Antibody Fv mutations at the interface with a bacterial carrier domain

The starting design was an antibody Fv whose heavy chain (HC) and light chain (LC) sat across the helices and neighbouring loops of a bacterial carrier domain-containing protein. Every structure and every effect described here was computed, not measured. Numbering is sequential along each chain and follows no antibody scheme.

Target: MTNEEITGKVQEIFRDVFQAPELVINPEMTANDVDKWDSLTHLTMIARVEEAFGFRFKLKEMVKMKNVGDMLIIINEKVNA

Starting design: VH: QVQLQESGPGLVKPSETLSLTCTVSGFIDPFDEWHWVRQAPGKGLEWLGVIDGDGDTDYNTPFTSRLTISVDTSKNQFSLKLSSVTAADTAVYYCAREEFYSLAHWGQGTLVTVSS VL: EIVLTQSPDFQSVTPKEKVTITCRASQSVGFAVHWYQQKPDQSPKLLIKHAELLESGIPSRFSGSGSGTDFTLTINSLEAEDAATYYCQQLFTFPATFGQGTKLEIK

Folding the sequences together gives this model.
Amino acid sequence: MTNEEITGKVQEIFRDVFQAPELVINPEMTANDVDKWDSLTHLTMIARVEEAFGFRFKLKEMVKMKNVGDMLIIINEKVNA
Amino acid sequence: QVQLQESGPGLVKPSETLSLTCTVSGFIDPFDEWHWVRQAPGKGLEWLGVIDGDGDTDYNTPFTSRLTISVDTSKNQFSLKLSSVTAADTAVYYCAREEFYSLAHWGQGTLVTVSS
Amino acid sequence: EIVLTQSPDFQSVTPKEKVTITCRASQSVGFAVHWYQQKPDQSPKLLIKHAELLESGIPSRFSGSGSGTDFTLTINSLEAEDAATYYCQQLFTFPATFGQGTKLEIK
């Protein structure tokens, strides 16, 4: 799965979960950059990513995830291993 | 319902190795992560470390040279070994299971006293 | 290492009053703060996960709020059984850390 395919799927999840149909994700993006990104929508987004890519994040991976870029790297490692 | 039970010797001599086992009963999710936390008498909680389903560990900085956490999946058990103990290692030791990225399940704790 | 500082360290409280406990992180931890209750001679019990999400089976008088560096646990209309020590914890980065604890006693 290419980085472009991963980014596209994550972007669609973000748009849906955060109710932001025109959102364009970028590697530096954090919850501070997205209006409806709170505790509940964060966990919802994580669950949607896990379902879409067929894996589960470990706590160890979650503690390394500072921004969307870190998330995309972890997804790539999990799906292309 | 997941239940956790710590076991091991309640008394350990200084300079020896403290060894504890956490036995898990109930449903086991191989993707969950398993923590050890301790509490010295009258003091707060101190995180010791974690082991994941692949056997990878992360330890709190003061313990990196003395602490070993391991898992035996065939027995549904985790183990803690803390070498070179002193009286400062006297504490109640808890095992805990991570669920939804928080420590939702705790054992009852076991007191370990380090004394001559 | 991320330091969590709770306030107050101790509070003596009348039943039915509202209680607020704060937890301040030395750097941003996003939403990754969890609150635990520990009664004498018991293990910690998760109350609030991810700053504001109530754990199943926990009474609705407990609530949490905050993000980034400032977090709050609130007990709305305190009950006698809420006499305990309360800890915040961050699981945003390793090593995981706990606040020093807040002891609540009933007047």

The heavy chain met a basic stretch of the target with acidic side chains. HC Asp29 paired with target Arg56, HC Asp52 and Asp54 with target Lys58, and HC Asp58 with target Lys60. HC Glu33 hydrogen bonded to the backbone of target Leu59, while HC Tyr101 lay among target Ile46, Phe57, Leu59 and Met62. On the light chain, CDR-L1 and CDR-L2 covered the area around target Ser39, and CDR-L3 rested on target Leu59, Lys60 and Val63.

Against the starting design, LC F92Y likely won on predicted binding. In CDR-L3, Phe92 had only grazed target Val63, whereas Tyr92 lay against target Lys66 and hydrogen bonded to it through its own backbone. An aromatic ring suits the long aliphatic stem of a lysine, which may explain the gain, though the role of the added hydroxyl was unclear. This mutant became the parent sequence.

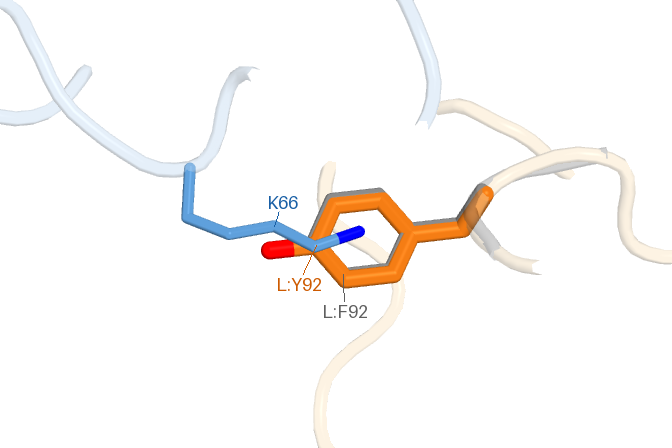
LC F92Y beside target Lys66, with the old side chain in gray, the new one in orange and the target residue in blue. Only one of the repeated predictions is pictured each time, with dashes for its possible hydrogen bonds; only those that persist from model to model count as bonds in the text.

When the parent sequence took on HC E33W + LC Y92E, the result was a large predicted loss of binding. HC Glu33, in CDR-H1, had touched target Lys58 and Leu59 and bonded to the latter's backbone, and LC Tyr92 had held target Lys66. The mutant could not be placed reliably on the target, so there were no new contacts to interpret, and it was dropped.

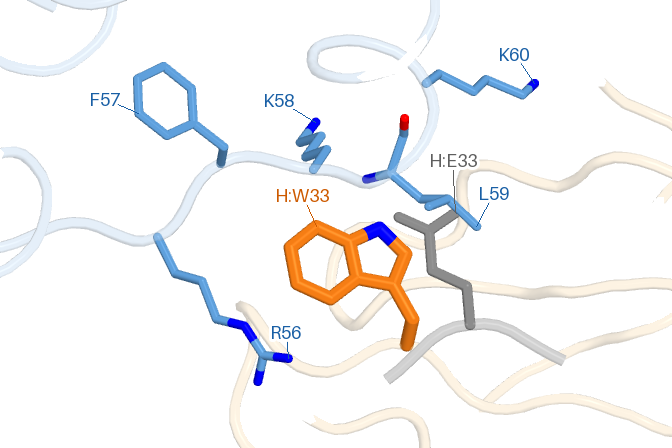
HC E33W with the target stretch from Arg56 to Lys60.

HC E33F + LC L91W + LC Y92F was a loser by a wide margin in modelled binding. Again the docking was uncertain. Phenylalanine, like tryptophan, cannot accept a backbone hydrogen bond as the HC Glu33 carboxylate can, which suggests a shared cause. However, the mutant also enlarged LC Leu91 near target Leu59 and Val63 and undid the earlier gain at LC position 92. The parent sequence stayed.

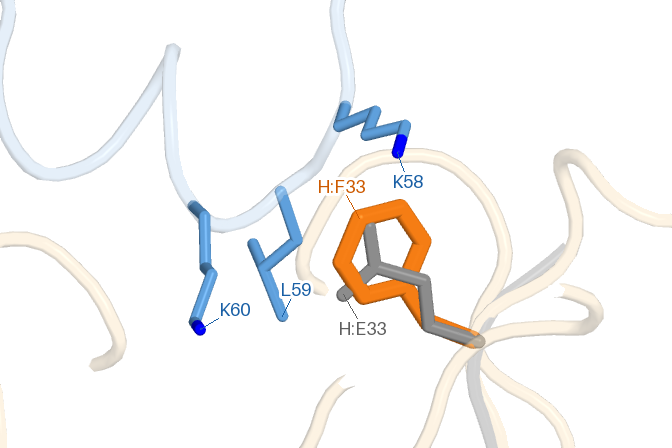
HC E33F laid onto the earlier design's pose, with target Lys58, Leu59 and Lys60.

The predicted affinity of the HC F31D + HC W34L + HC Y101W mutant increased. In the parent sequence, Tyr101 of CDR-H3 had contacted target Leu59 and Met62. Trp101 also reached target Leu43 and Ile46 and hydrogen bonded to the backbone of target Phe57, so its larger ring plausibly filled this hydrophobic site better. In CDR-H1, Asp31 gave up the phenylalanine's packing against target Arg56 but put a negative charge near it and target Lys58, while position 34 made no lasting contact in either form. The contributions could not be separated, and all three mutations entered the parent sequence.

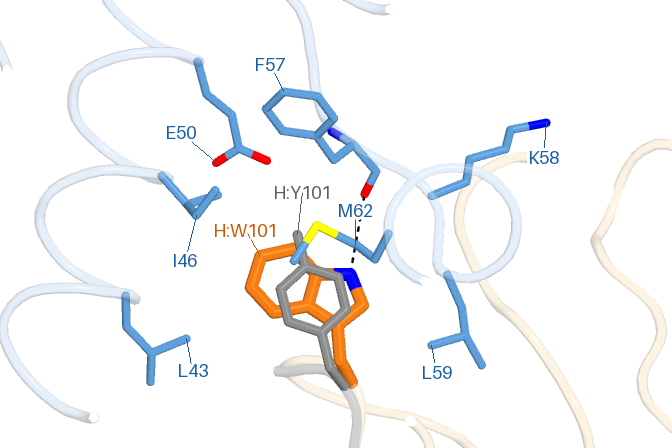
HC Y101W among target Leu43, Ile46, Phe57, Leu59 and Met62.

Against the new parent sequence, LC E52S likely tied on computed binding. Glu52, in CDR-L2, had rested on target Ser39, close to the like charge of target Asp38. Serine removed that charge and hydrogen bonded to Ser39, perhaps just offsetting the lost packing. The glutamate was retained.

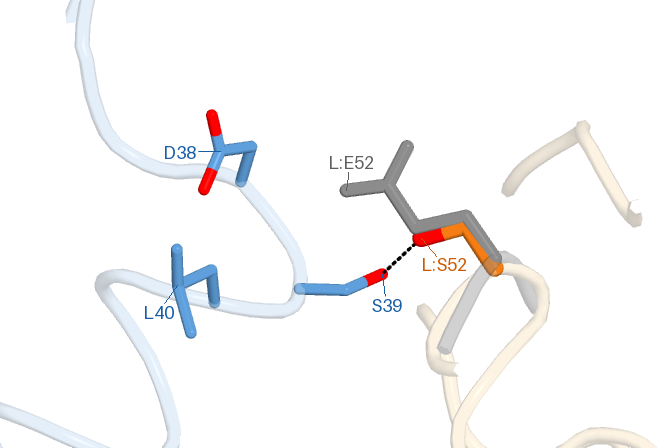
LC E52S next to target Asp38, Ser39 and Leu40.

Following LC L53D + LC Y92F + LC F94Y, predicted binding was sharply reduced. LC Asp53 lost the leucine's contact with target Leu40 and brought a charge to the edge of target Leu43, a poor match for a hydrophobic surface. LC Phe92 kept the contacts with target Lys66, but LC Tyr94 let go of target Lys60. The heavy chain contacts shifted too: HC Asp52 and Asp54 lost their salt bridges to target Lys58 as HC Asp31 gained one, and the HC Glu33 hydrogen bond moved from the backbone of target Leu59 to that of Lys60. None of the mutations was kept.

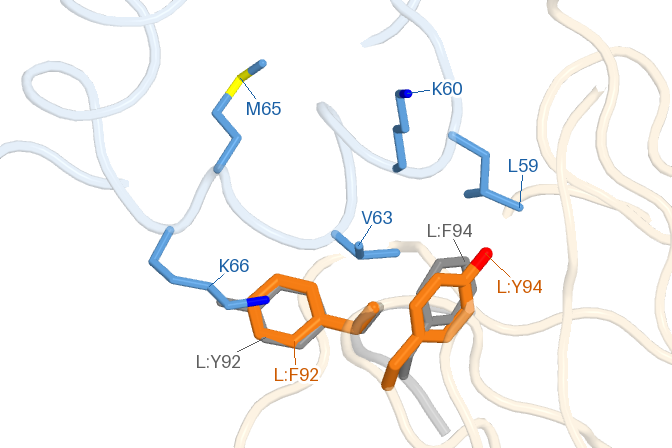
LC F94Y + LC Y92F with target Leu59, Lys60, Val63 and Lys66.

LC L91Y + LC T93R was predicted to lose heavily to the parent sequence. Both CDR-L3 positions had only brushed the target. Tyr91 now pressed on target Leu59, and Arg93 put a positive charge against target Lys66, while LC Tyr92 lost its hold on that lysine. Repulsion, crowding or both may have been responsible, and the mutant was set aside.

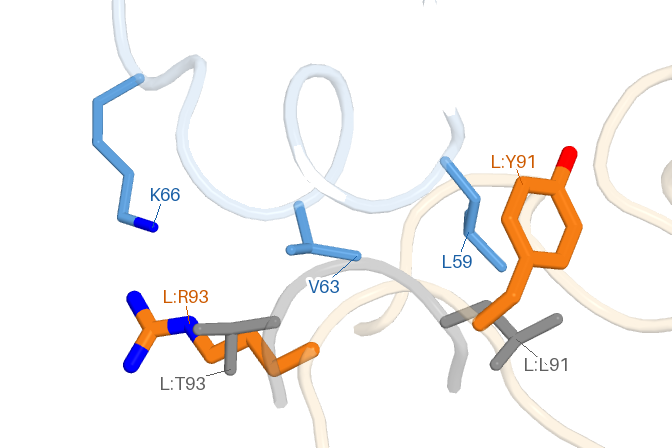
LC T93R + LC L91Y with target Leu59, Val63 and Lys66.

Adding LC H50L + LC L91W resulted in a loss of modelled binding. In CDR-L2, Leu50 reproduced the histidine's backbone hydrogen bond to target Ser39 and its packing with target Leu43. LC Trp91 made fuller contact with target Leu59 and Val63, but HC Trp101 lost its bond to target Phe57, and LC Phe31 came away from target Ala31 and Trp37. Bulk at LC position 91 may have bought local contact at the expense of the wider fit. The parent sequence stood.

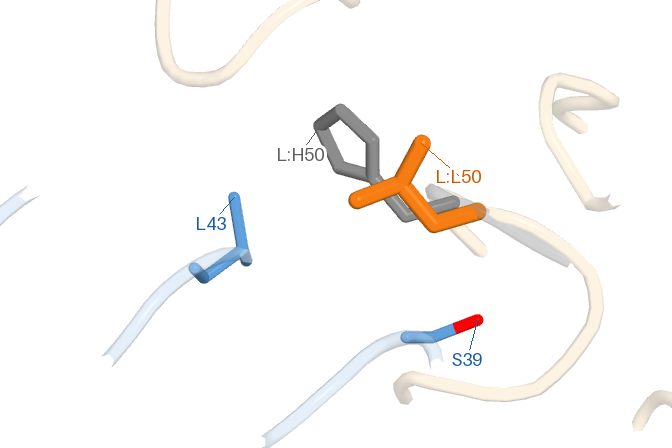
LC H50L with target Ser39 and Leu43.

HC E98Y came out a loser for predicted binding. Glu98, in CDR-H3, had skimmed target Leu59, and tyrosine settled against it. HC Trp101 in turn lost both its packing with that leucine and its bond to the target Phe57 backbone. As a single mutation, this was more direct evidence that a large neighbour can compete with the tryptophan. It was not carried forward.

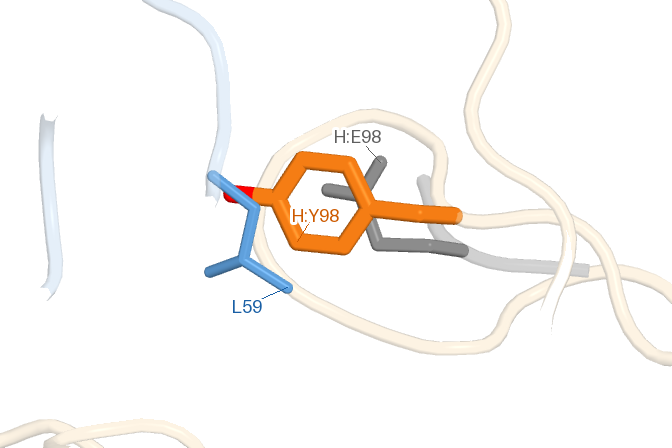
HC E98Y beside target Leu59.

The computed affinity of the LC Y92H + LC F94L mutant decreased. LC His92 gave up the tyrosine's contacts with target Lys66 and merely grazed target Val63. LC Leu94 still met target Leu59 and Val63 but no longer Lys60, which HC Thr57 and Asp58 picked up instead. The smaller side chains probably covered this surface less well, and neither was kept.

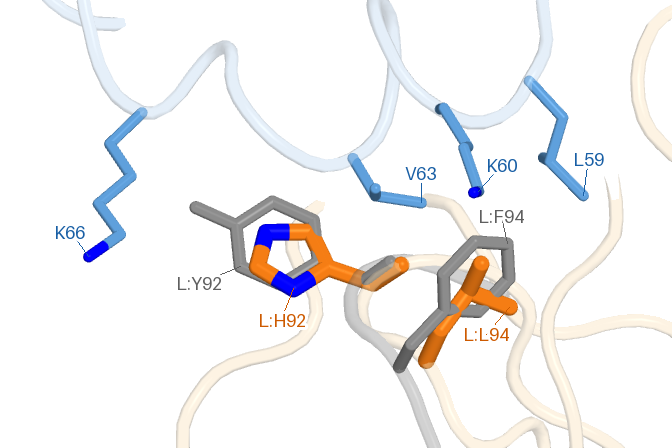
LC F94L + LC Y92H with target Leu59, Lys60, Val63 and Lys66.

The binder bearing HC D52L + HC D54Y + HC D56N was expected to stick far worse than the parent sequence. In CDR-H2, Asp52 and Asp54 had formed salt bridges with target Lys58, and Asp56 with target Lys60. With neutral residues in their place, no dependable binding arrangement emerged and the mutant was discarded. The acidic cluster appeared to matter, though no single aspartate could be picked out.

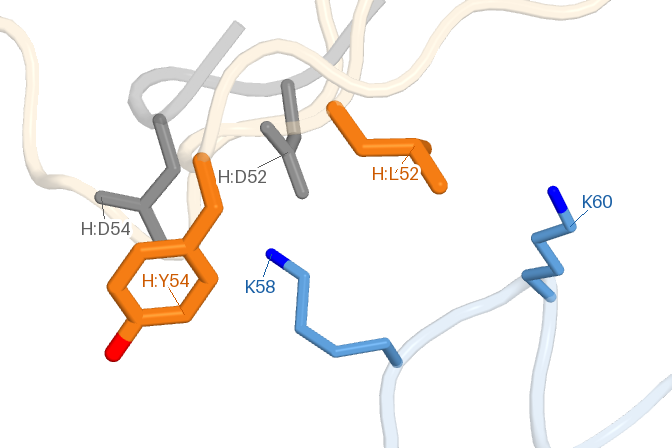
HC D52L + HC D54Y with target Lys58 and Lys60.

Following HC D31N + LC L91V + LC Y92R, modelled binding was greatly reduced. The contacts did not explain this well. HC Asn31 engaged target Arg56 more closely, LC Val91 met target Leu59, and LC Arg92 stayed against target Lys66 while trading the bond to it for one to the target Met65 backbone. Removing an acid and adding a base near a basic surface may have been costly. The parent sequence was unchanged.

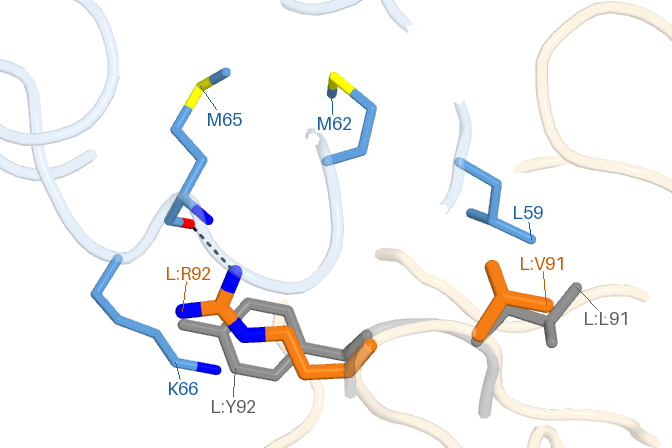
LC Y92R + LC L91V with target Leu59, Met62, Met65 and Lys66.

Against the parent sequence, HC D52R + HC D58T + LC F31Y likely lost badly on predicted binding. HC Arg52 replaced a salt bridge to target Lys58 with a like charge, and the bridge from HC Asp54 disappeared too. HC Thr58 remained marginal to target Lys60. In CDR-L1, Tyr31 kept target Asp38 and Ser39 but lost the phenylalanine's contacts with target Ala31, Trp37 and His42. HC Trp101 also loosened from target Phe57 and Leu59. The charge reversal was a plausible but unisolated cause, and the mutant was dropped.

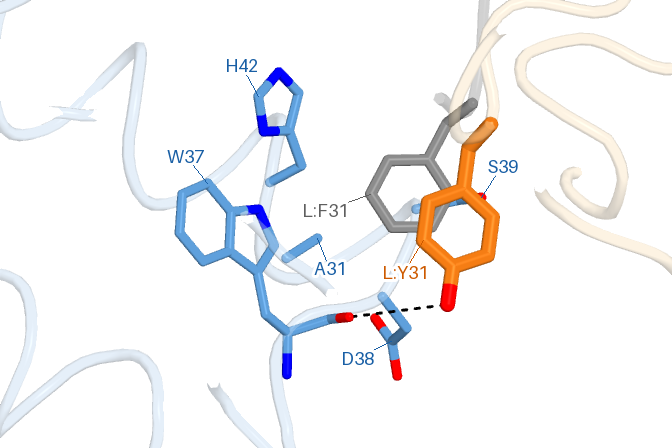
LC F31Y with target Ala31, Trp37, Asp38, Ser39 and His42.

With HC D52P + HC E98R + LC Y92E, the result was a steep fall in computed binding. HC Pro52 touched target Lys58 but could not pair with its charge. HC Arg98 took over the target Phe57 backbone bond and the Leu59 packing from HC Trp101, echoing the apparent competition from tyrosine at that position. LC Glu92 exchanged the tyrosine's contacts for a salt bridge to target Lys66, which did not rescue the combination. Nothing was carried forward.

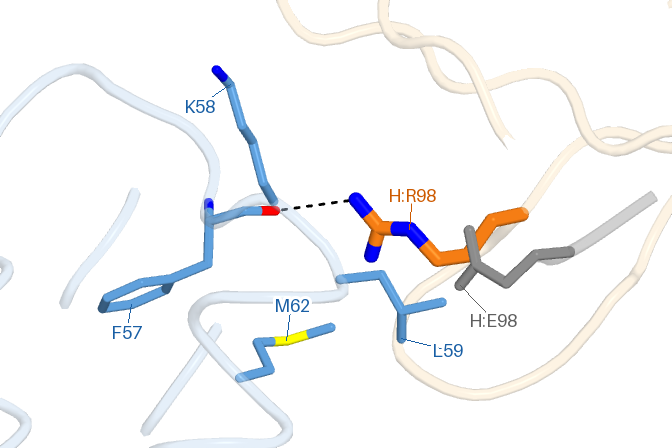
HC E98R with target Phe57, Lys58, Leu59 and Met62.

LC Y92M + LC F94Y was a heavy loser for predicted binding. The original CDR-L3 rings had together covered target Leu59, Lys60, Val63 and Lys66, and the mutant had no trustworthy placement to compare with them. Both mutants containing LC Tyr94 fared very poorly, hinting that a hydroxyl was unwelcome there, although each also lost LC Tyr92. The parent sequence was kept.

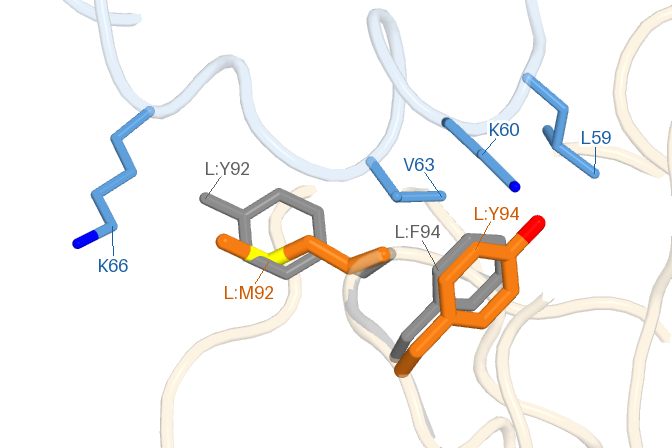
LC F94Y + LC Y92M with target Leu59, Lys60, Val63 and Lys66.

The predicted affinity of the HC E98S + HC L103A mutant increased. In CDR-H3, Ser98 only skimmed target Leu59, as glutamate had, and position 103 had no persistent target contact before or after, so direct contacts did not account for the gain. Smaller neighbours may have given HC Trp101 room to settle, which would fit the losses seen with tyrosine and arginine at HC position 98. Both mutations were adopted, with neither tested alone.

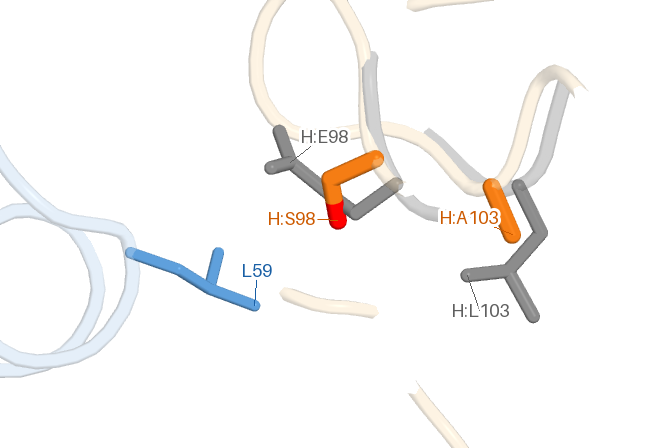
HC E98S + HC L103A with target Leu59.

The best design overall was this last mutant, carrying HC F31D + HC W34L + HC E98S + HC Y101W + HC L103A + LC F92Y. It was predicted to bind far better than the starting design, and its interface was modelled with confidence.

Final design: VH: QVQLQESGPGLVKPSETLSLTCTVSGFIDPDDELHWVRQAPGKGLEWLGVIDGDGDTDYNTPFTSRLTISVDTSKNQFSLKLSSVTAADTAVYYCARSEFWSAAHWGQGTLVTVSS VL: EIVLTQSPDFQSVTPKEKVTITCRASQSVGFAVHWYQQKPDQSPKLLIKHAELLESGIPSRFSGSGSGTDFTLTINSLEAEDAATYYCQQLYTFPATFGQGTKLEIK

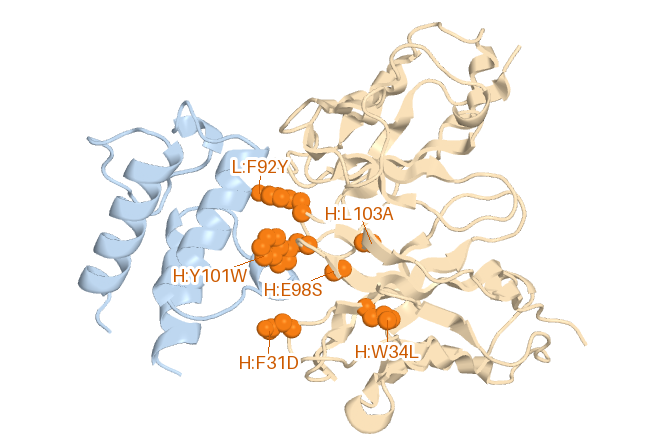
The final complex, with the target in pale blue, the binder in pale orange and the side chains that differ from the start as orange spheres.

The predictions favored a binder that combined aromatic packing with an acidic flank. HC Trp101 filled the site lined by target Leu43, Ile46, Phe57, Leu59 and Met62 and bonded to the Phe57 backbone. Aspartates at HC positions 52, 54 and 56 paired with target Lys58 and Lys60, and HC Glu33 held the backbone of target Leu59. On the light chain, the favored residues were LC Tyr92 against target Lys66, LC Phe94 over target Leu59, Lys60 and Val63, LC Phe31 around target Trp37 to Ser39, and the hydrophobic LC Leu53 on target Leu40 and Leu43. LC position 52 accepted either glutamate or serine.

The predictions disfavored large side chains at HC position 98, where serine did well in combination with HC Ala103. They also went against mutants with aromatic rings at HC position 33 or LC position 91, a less acidic CDR-H2, arginines near the target's lysines, or replacements for LC Tyr92 and Phe94. Most of these cautions came from combined mutations, so they apply more firmly to regions than to single residues. Across the interface, a new contact was not favored when it came at the cost of the HC Trp101 hydrogen bond or the CDR-H2 salt bridges.